# Shaping a nanobody against a gas vesicle protein

This site on a gas vesicle protein from Streptomycetaceae posed a problem of mixed chemistry. Its strands and a short helical stretch presented hydrophobic side chains alongside acidic residues, an arginine and exposed backbone groups. A binder had to cover the nonpolar surface without leaving polar groups buried and unpaired.

Target sequence: MIPTLITLPRTAADEIGPRRPGAIYQNADGRFEVLALITDSREAAQLLRRDSARWAVIVRDTLRPDGQPFAVGSVWTTSDYLLREGRPAYTQAA

Starting nanobody (VHH): EVQLVESGGGLVQPGGSLRLSCAASGFTLSRFDEIHWVRRAPGKGEELVARLLLVGGSTYYADSVKGRFTISADISKNTAYLQMNSLRVEDTAVYYCARRELPVRDLPGGGGIDHWGQGTLVTVSS

Folding the sequences together gives this model.
Amino acid sequence: MIPTLITLPRTAADEIGPRRPGAIYQNADGRFEVLALITDSREAAQLLRRDSARWAVIVRDTLRPDGQPFAVGSVWTTSDYLLREGRPAYTQAA
Amino acid sequence: EVQLVESGGGLVQPGGSLRLSCAASGFTLSRFDEIHWVRRAPGKGEELVARLLLVGGSTYYADSVKGRFTISADISKNTAYLQMNSLRVEDTAVYYCARRELPVRDLPGGGGIDHWGQGTLVTVSS
Repeated sequence: MIPTLITLPRTAADEIGPRRPGAIYQNADGRFEVLALITDSREAAQLLRRDSARWAVIVRDTLRPDGQPFAVGSVWTTSDYLLREGRPAYTQAA
Repeated sequence: EVQLVESGGGLVQPGGSLRLSCAASGFTLSRFDEIHWVRRAPGKGEELVARLLLVGGSTYYADSVKGRFTISADISKNTAYLQMNSLRVEDTAVYYCARRELPVRDLPGGGGIDHWGQGTLVTVSS
């Protein structure tokens, strides 16, 4: 069963960028696979230990064969490069 | 008291199957937890066998067990599992489960395994 897509505010969607479960992206820190998106603001704030957080991304370092998952709250910028598209997880609010 | 308790080990012939369980007690598994199964054969170091991130269901398997072992969890039962099929003599080891709380980039701490069970022995022999 395919999960129901959720609607995100435009600001959150822009900040997350193209990161979707299964996506692979690269930046100066390494190459990462997206494992999950956390779009519940309370969960994201608790996970990232930041009251202002509204979302989080769980990733793993793909340059290590046994790379362990970790959470990030970093905004997508022009320094990030999408290498593989992931699965749909949300739609942006109009 | 916070515990992880493994069970389901035993003696099995090559080609056989076993299902290991890892029951959490004194705490509740969270969707942000990661469950590890690690094994230690006599005279050998630790080998990460399988890893499951509960949210999203992402898994990792050692090459030596891919296609034969399956990690899973049932949060409603506060328990994780390792299904071991097509067992081989080289799978003989003490199997431990562990919970890893998910670390956050740029924050101190996290990423370490905070609990190990006492282990359950799996012996694969004719």

All structures and outcomes described here were computed, and none was measured experimentally. Residues were numbered sequentially along each chain, not by an antibody scheme. A script chose the changes, and each mutant was compared with the parent sequence, meaning the best design at that point.

## CDR3 and CDR2 along the target strands

The first mutant carried Pro108Tyr in CDR3, where the proline had only grazed target Arg49. The change was annotated as strongly affinity-reducing in the prediction. The tyrosine made only marginal contact with target Arg64, while binder Arg105 left target Phe70 and binder Leu107 left target Arg49. The rigid proline may have helped position these neighbours.

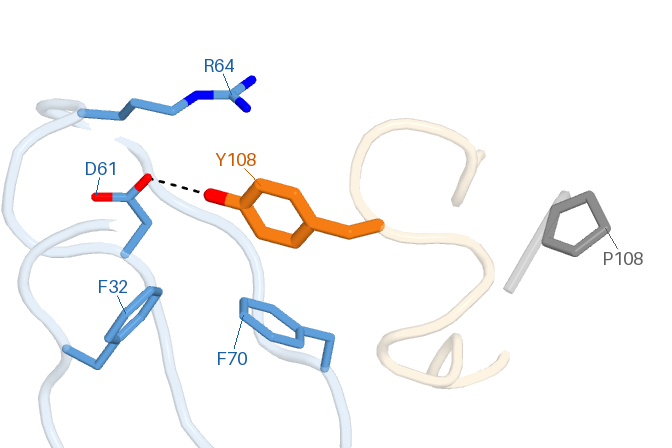
Pro108Tyr near target Phe32, Asp61, Arg64 and Phe70, with the old binder laid onto the new pose, the old side chain gray, the new one orange and target residues blue. Throughout, dashed lines are the polar contacts of just the one model drawn; the text goes by what most predictions agree on, which may be fewer bonds.

Leu53Pro and Pro103Arg came together. Binder Leu53 had rested on target Leu35, and binder Pro103 had lain against target Phe70 while forming a backbone hydrogen bond with target Ala71. Predicted engagement of the target waned sharply. No reliable pose emerged, so the cause remained open, although proline could have distorted CDR2 and arginine could have fitted poorly on the nonpolar surface.

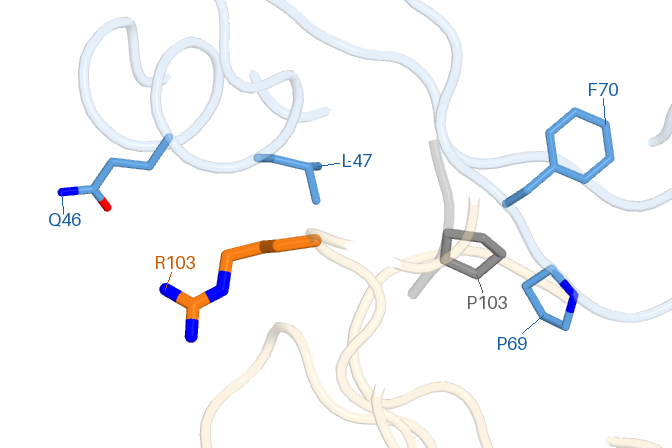
Pro103Arg, with the mutant laid onto the earlier pose, near target Gln46, Leu47, Pro69 and Phe70.

Leu53Ile and Leu102Val altered the same contact with target Leu35 and a CDR3 leucine that touched target Ile58, Pro69 and Phe70. The modelled interface was plausibly much less stable. This mutant could not be placed with confidence either. Both replacements branch close to the backbone, so shape may have mattered even with hydrophobicity preserved.

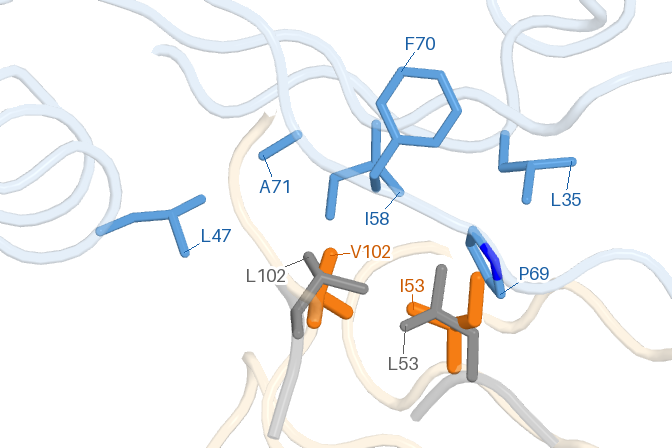
Leu53Ile and Leu102Val with target Leu35, Ile58, Pro69 and Phe70.

## CDR1 at the target helix, and the interface margins

Phe32Lys replaced a CDR1 ring that lay against target Ile38, Glu43 and Leu47. The computed annotation was affinity-reducing. Lysine merely brushed target Leu47, and CDR2 lost contacts with target Leu35 and Ala36, although binder Val55 reached target Leu47 and binder Glu101 paired with target Arg49. A charged side chain probably covered this largely nonpolar patch poorly.

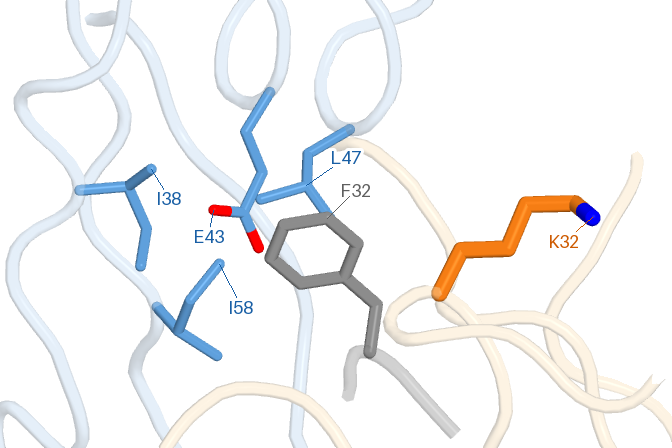
Phe32Lys with target Ile38, Glu43, Leu47 and Ile58.

Phe32Leu changed the same ring, together with Gly110Ser at a CDR3 position without steady target contact. Predicted engagement intensified, and both changes entered the parent sequence. Leucine kept the ring's partners, and serine lightly touched target Arg49. Binder Glu101 gained a salt bridge to that arginine, while binder Leu102 left target Phe70. Leucine apparently sufficed to cover the patch, but the gain could not be assigned to either change alone.

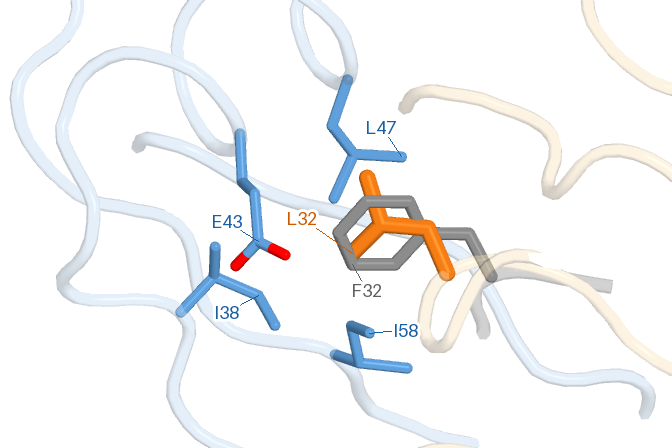
Phe32Leu with target Ile38, Glu43, Leu47 and Ile58.

Leu52Ile altered a CDR2 residue that had no lasting contact with the target. The modelled interface was plausibly as stable as before, and the change was not retained. Isoleucine also stayed clear of the target, which probably explained the tolerance.

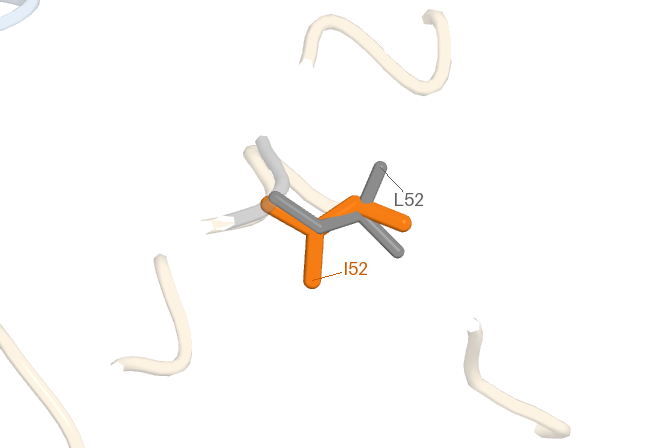
Leu52Ile, with no target residue close enough to be drawn.

Leu32Phe restored the ring where leucine touched target Ile38, Glu43 and Leu47, while Pro108Gly replaced a proline that now had no steady partner. The pair was predicted to be strongly affinity-reducing. The ring missed target Leu47, binder Val55 left target Ile38, and binder Arg105 lost its salt bridge to target Asp29, though binder Leu102 regained target Phe70. Glycine may have loosened CDR3, but its effect was not separated from that of the ring.

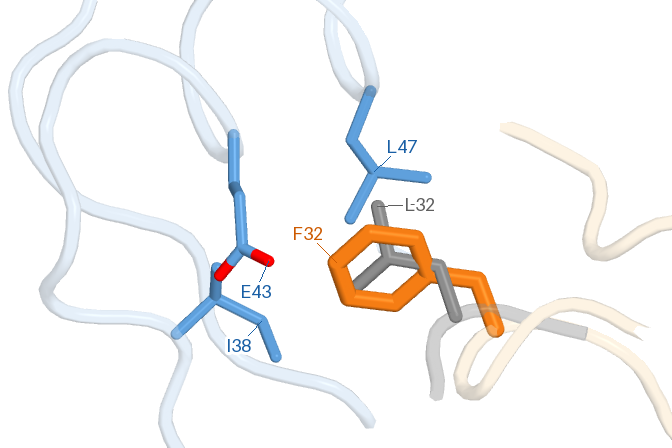
Leu32Phe with target Ile38, Glu43 and Leu47.

## The CDR2 turn and the middle of CDR3

Val55Leu and Gly56Ala enlarged adjacent CDR2 residues. The valine had contacted target Ala36 and Ile38, and the glycine had skimmed target Leu35. Computed engagement waned steeply. Leucine kept the valine's partners and alanine settled on target Leu35, but binder Arg31, Leu32 and Glu34 lost their packing against target Glu43, Ile38 and Pro69, respectively. Extra bulk in CDR2 may have displaced CDR1.

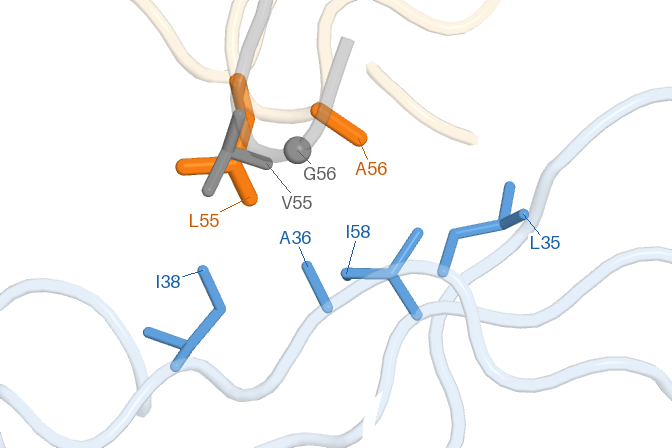
Val55Leu and Gly56Ala with target Leu35, Ala36, Ile38 and Ile58.

Pro103Tyr replaced the proline that met target Phe70 and the backbone of target Ala71. The predicted interface was plausibly less stable. Tyrosine gave up both interactions and lay against target Arg49. Binder Val104 gained a backbone hydrogen bond with target Leu47, but the salt bridges to target Arg49 and Asp29 disappeared. The large ring probably shifted CDR3 out of alignment with the strand.

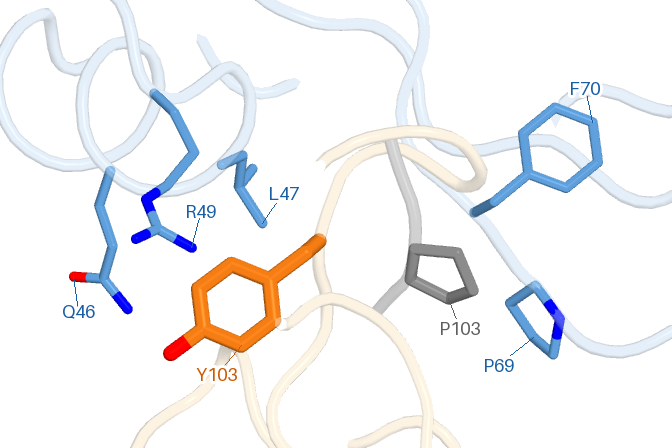
Pro103Tyr with target Leu47, Arg49, Pro69 and Phe70.

Gly56Tyr put an aromatic ring where the glycine had lightly touched target Leu35. Its predicted annotation was strongly affinity-reducing. No dependable pose was available for inspection. As with the mutant containing alanine here, the turn may have lacked room for a side chain or needed backbone angles that favor glycine.

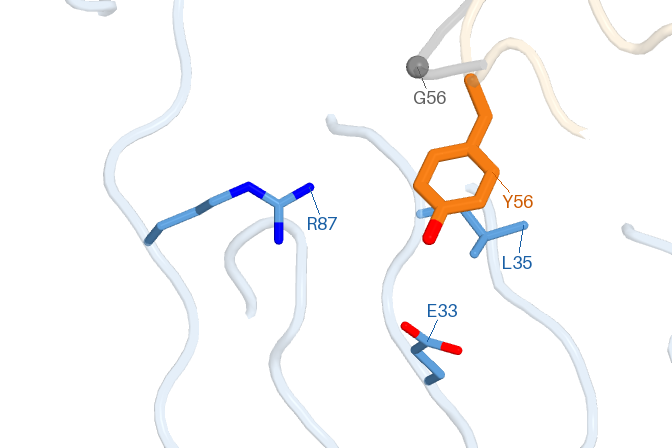
Gly56Tyr with target Glu33, Leu35 and Arg87.

Glu101Arg reversed the charge of the CDR3 residue that formed a salt bridge with target Arg49. Modelled engagement intensified, and the change joined the parent sequence. The new arginine sat close to target Arg49, an arrangement that would ordinarily be repulsive. The contacts did not explain the gain.

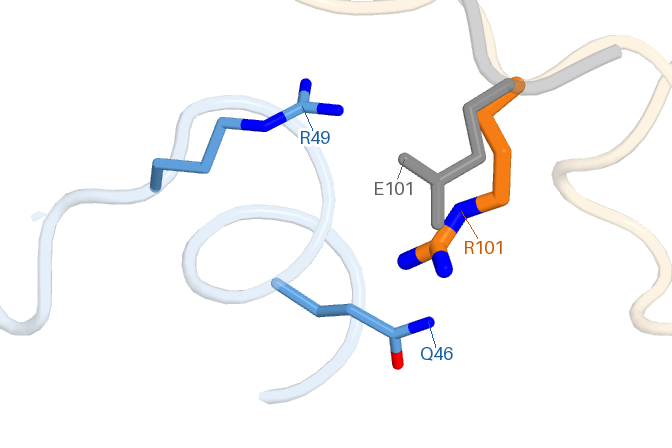
Glu101Arg with target Gln46 and Arg49.

## Around target Pro69 and the neighbouring helix

Leu32Asn was combined with Arg51Leu. Binder Leu32 had touched target Ile38 and Glu43, while binder Arg51 had hydrogen-bonded to the backbone of target Asp66 and Gly67 and leaned on target Gln68 and Pro69. The computed interface was plausibly far less stable. The pose was too uncertain to read. Leucine could not supply arginine's side-chain hydrogen bonds and asparagine offered little nonpolar surface, so either change could have been responsible.

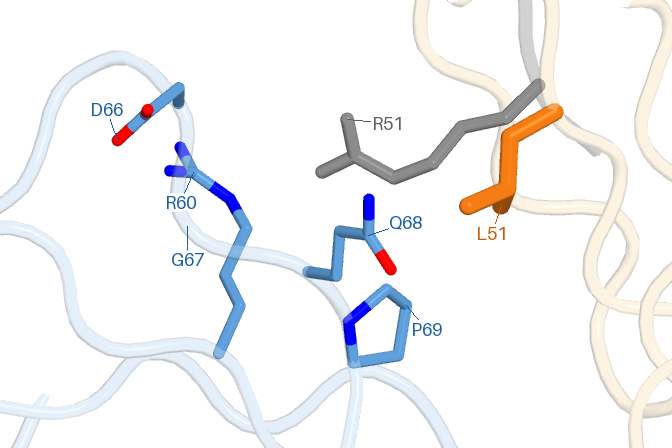
Arg51Leu with target Asp66, Gly67, Gln68 and Pro69.

Pro103His exchanged the proline beside target Phe70 and Ala71 for a polar aromatic residue. The prediction classed it as affinity-reducing. Histidine preserved the backbone hydrogen bond to target Ala71 but lost the packing against target Phe70, and a new salt bridge from binder Arg105 to target Asp61 did not compensate. Together with the tyrosine result, this suggested that proline's compact shape and rigidity mattered beyond the hydrogen bond.

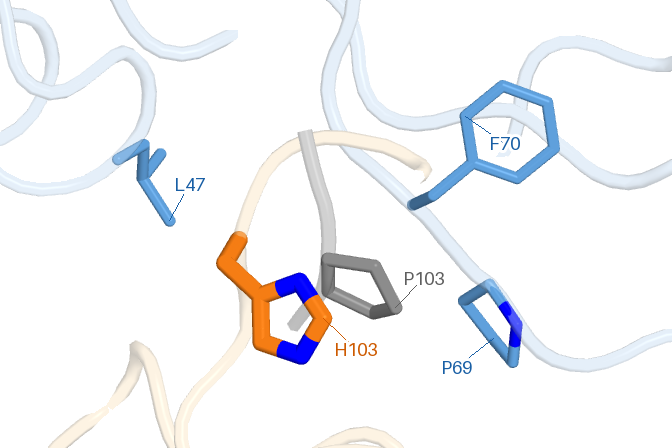
Pro103His with target Leu47, Pro69 and Phe70.

The next mutant carried Leu32Phe, Glu34Gln and Ser110Gly. The leucine had contacted target Ile38 and Glu43, the glutamate had rested on target Pro69, and the serine had grazed target Arg49. Predicted engagement waned markedly. Phenylalanine added target Leu47, glutamine stayed on target Pro69 and glycine had no steady partner. Elsewhere, CDR2 lost contacts with target Ile38 and Ile58, and binder Arg100 lost its hydrogen bond to the backbone of target Pro69. Both mutants that restored the ring separated binder Val55 from target Ile38, hinting at crowding, though neither isolated that change.

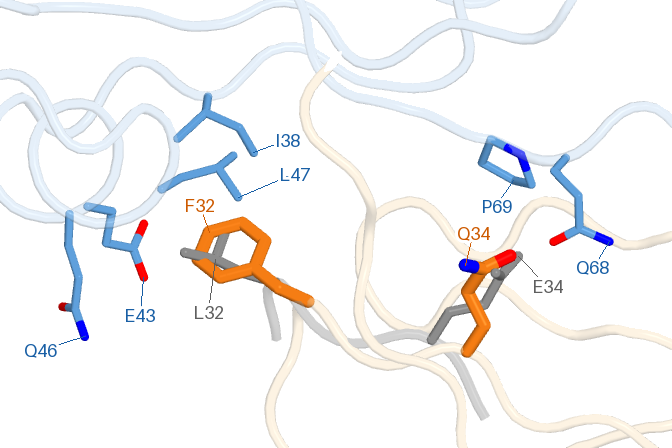
Leu32Phe and Glu34Gln with target Ile38, Glu43, Leu47 and Pro69.

Leu102Ile reshaped a CDR3 residue that touched target Leu47, Ile58 and Pro69 and whose backbone hydrogen-bonded to target Arg49. The modelled interface was plausibly about as stable as before, and the parent sequence was kept. Isoleucine retained target Leu47 and Pro69 and traded the other partners for target Phe70 and Ala71, apparently an even exchange.

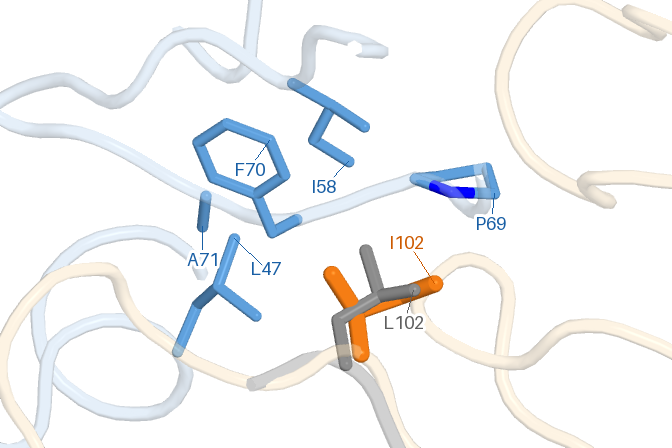
Leu102Ile with target Leu47, Ile58, Pro69, Phe70 and Ala71.

Leu102Ile then recurred with Glu34Ile and Ser58Ala, at positions that had contacted target Pro69 and Leu35, respectively. The computed annotation was affinity-enhancing, and all three changes passed into the parent sequence. Binder Ile34 and Ala58 kept those partners, while binder Ile102 met target Ile58, Phe70 and Ala71. Neighbouring CDR3 residues gained packing against target Leu47 and Pro69, although CDR1 lost some against target Ile38 and Glu43. Since Leu102Ile alone had been neutral, replacing polar groups on nonpolar partners was a plausible source of the gain, perhaps in concert with it.

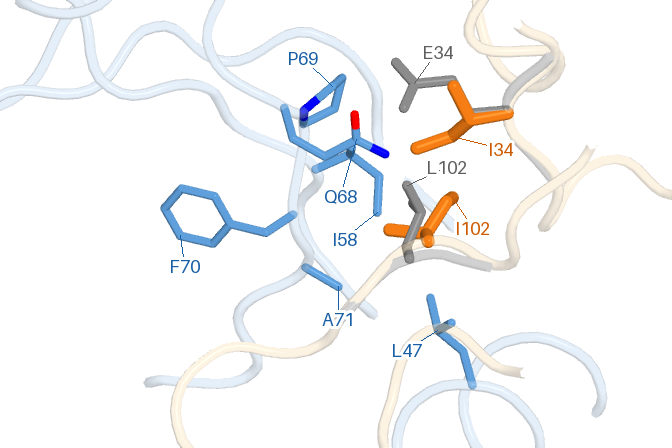
Leu102Ile and Glu34Ile with target Ile58, Pro69, Phe70 and Ala71.

Ile34Tyr enlarged the CDR1 residue resting on target Pro69. Predicted engagement persisted essentially unchanged, and isoleucine was retained. Tyrosine kept that contact and added packing and a hydrogen bond with target Gln68. The cost of removing water from these polar groups may have offset the new interactions.

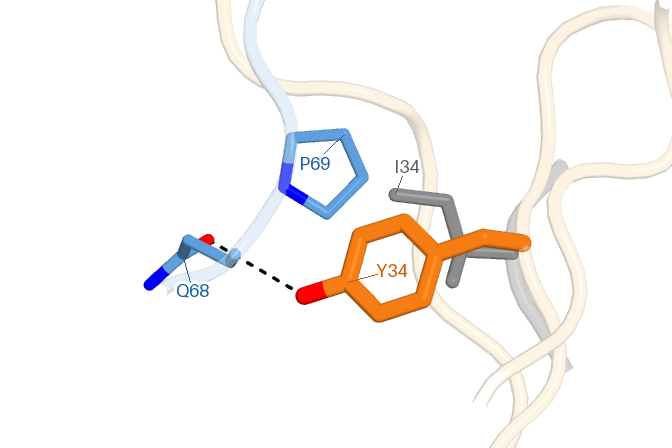
Ile34Tyr with target Gln68 and Pro69.

## The whole interface

The best design carried Phe32Leu, Glu34Ile, Ser58Ala, Glu101Arg, Leu102Ile and Gly110Ser. It was predicted to bind far better than the starting nanobody, and its interface was modelled with confidence.

Final sequence: EVQLVESGGGLVQPGGSLRLSCAASGFTLSRLDIIHWVRRAPGKGEELVARLLLVGGATYYADSVKGRFTISADISKNTAYLQMNSLRVEDTAVYYCARRRIPVRDLPGSGGIDHWGQGTLVTVSS

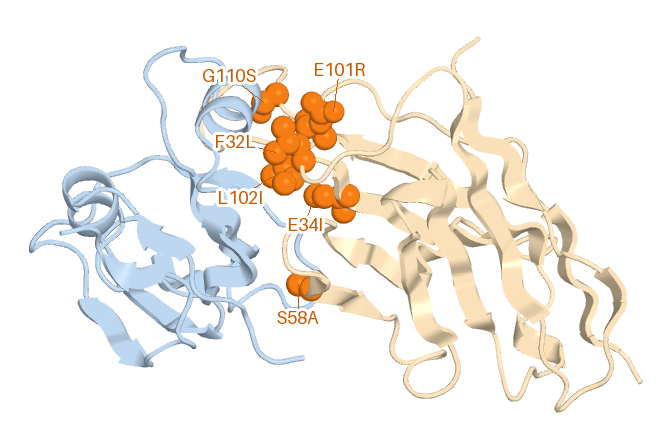
The whole final complex, with the target pale blue, the binder pale orange and side chains that differ from the start as orange spheres.

The predictions favored a compact, nonpolar CDR3 core. Binder position 102 took isoleucine or leucine, Pro103 lay against target Phe70, and Val104 covered target Leu47 and Leu48. Polar anchors surrounded this core: binder Pro103 and Arg105 bonded to the backbone of target Ala71, binder Arg51 to that of target Asp66 and Gly67, and binder Arg31 and Arg105 paired with target Glu43 and Asp29, respectively. None of these arginines was changed in isolation. At binder position 101, arginine was preferred to glutamate for reasons that remained unclear.

In the other binder loops, the predictions favored leucine at 32 against the target helix, isoleucine or tyrosine at 34 on target Pro69, and Leu53, Val55 and Ala58 over target Leu35 and Ala36, though most of this evidence came from combined changes. They argued against lysine at binder position 32, added bulk at the CDR2 turn around Gly56, and replacement of binder Pro103 or Pro108. Overall, the modelled site preferred closely fitting hydrophobic side chains on loops that kept their shape.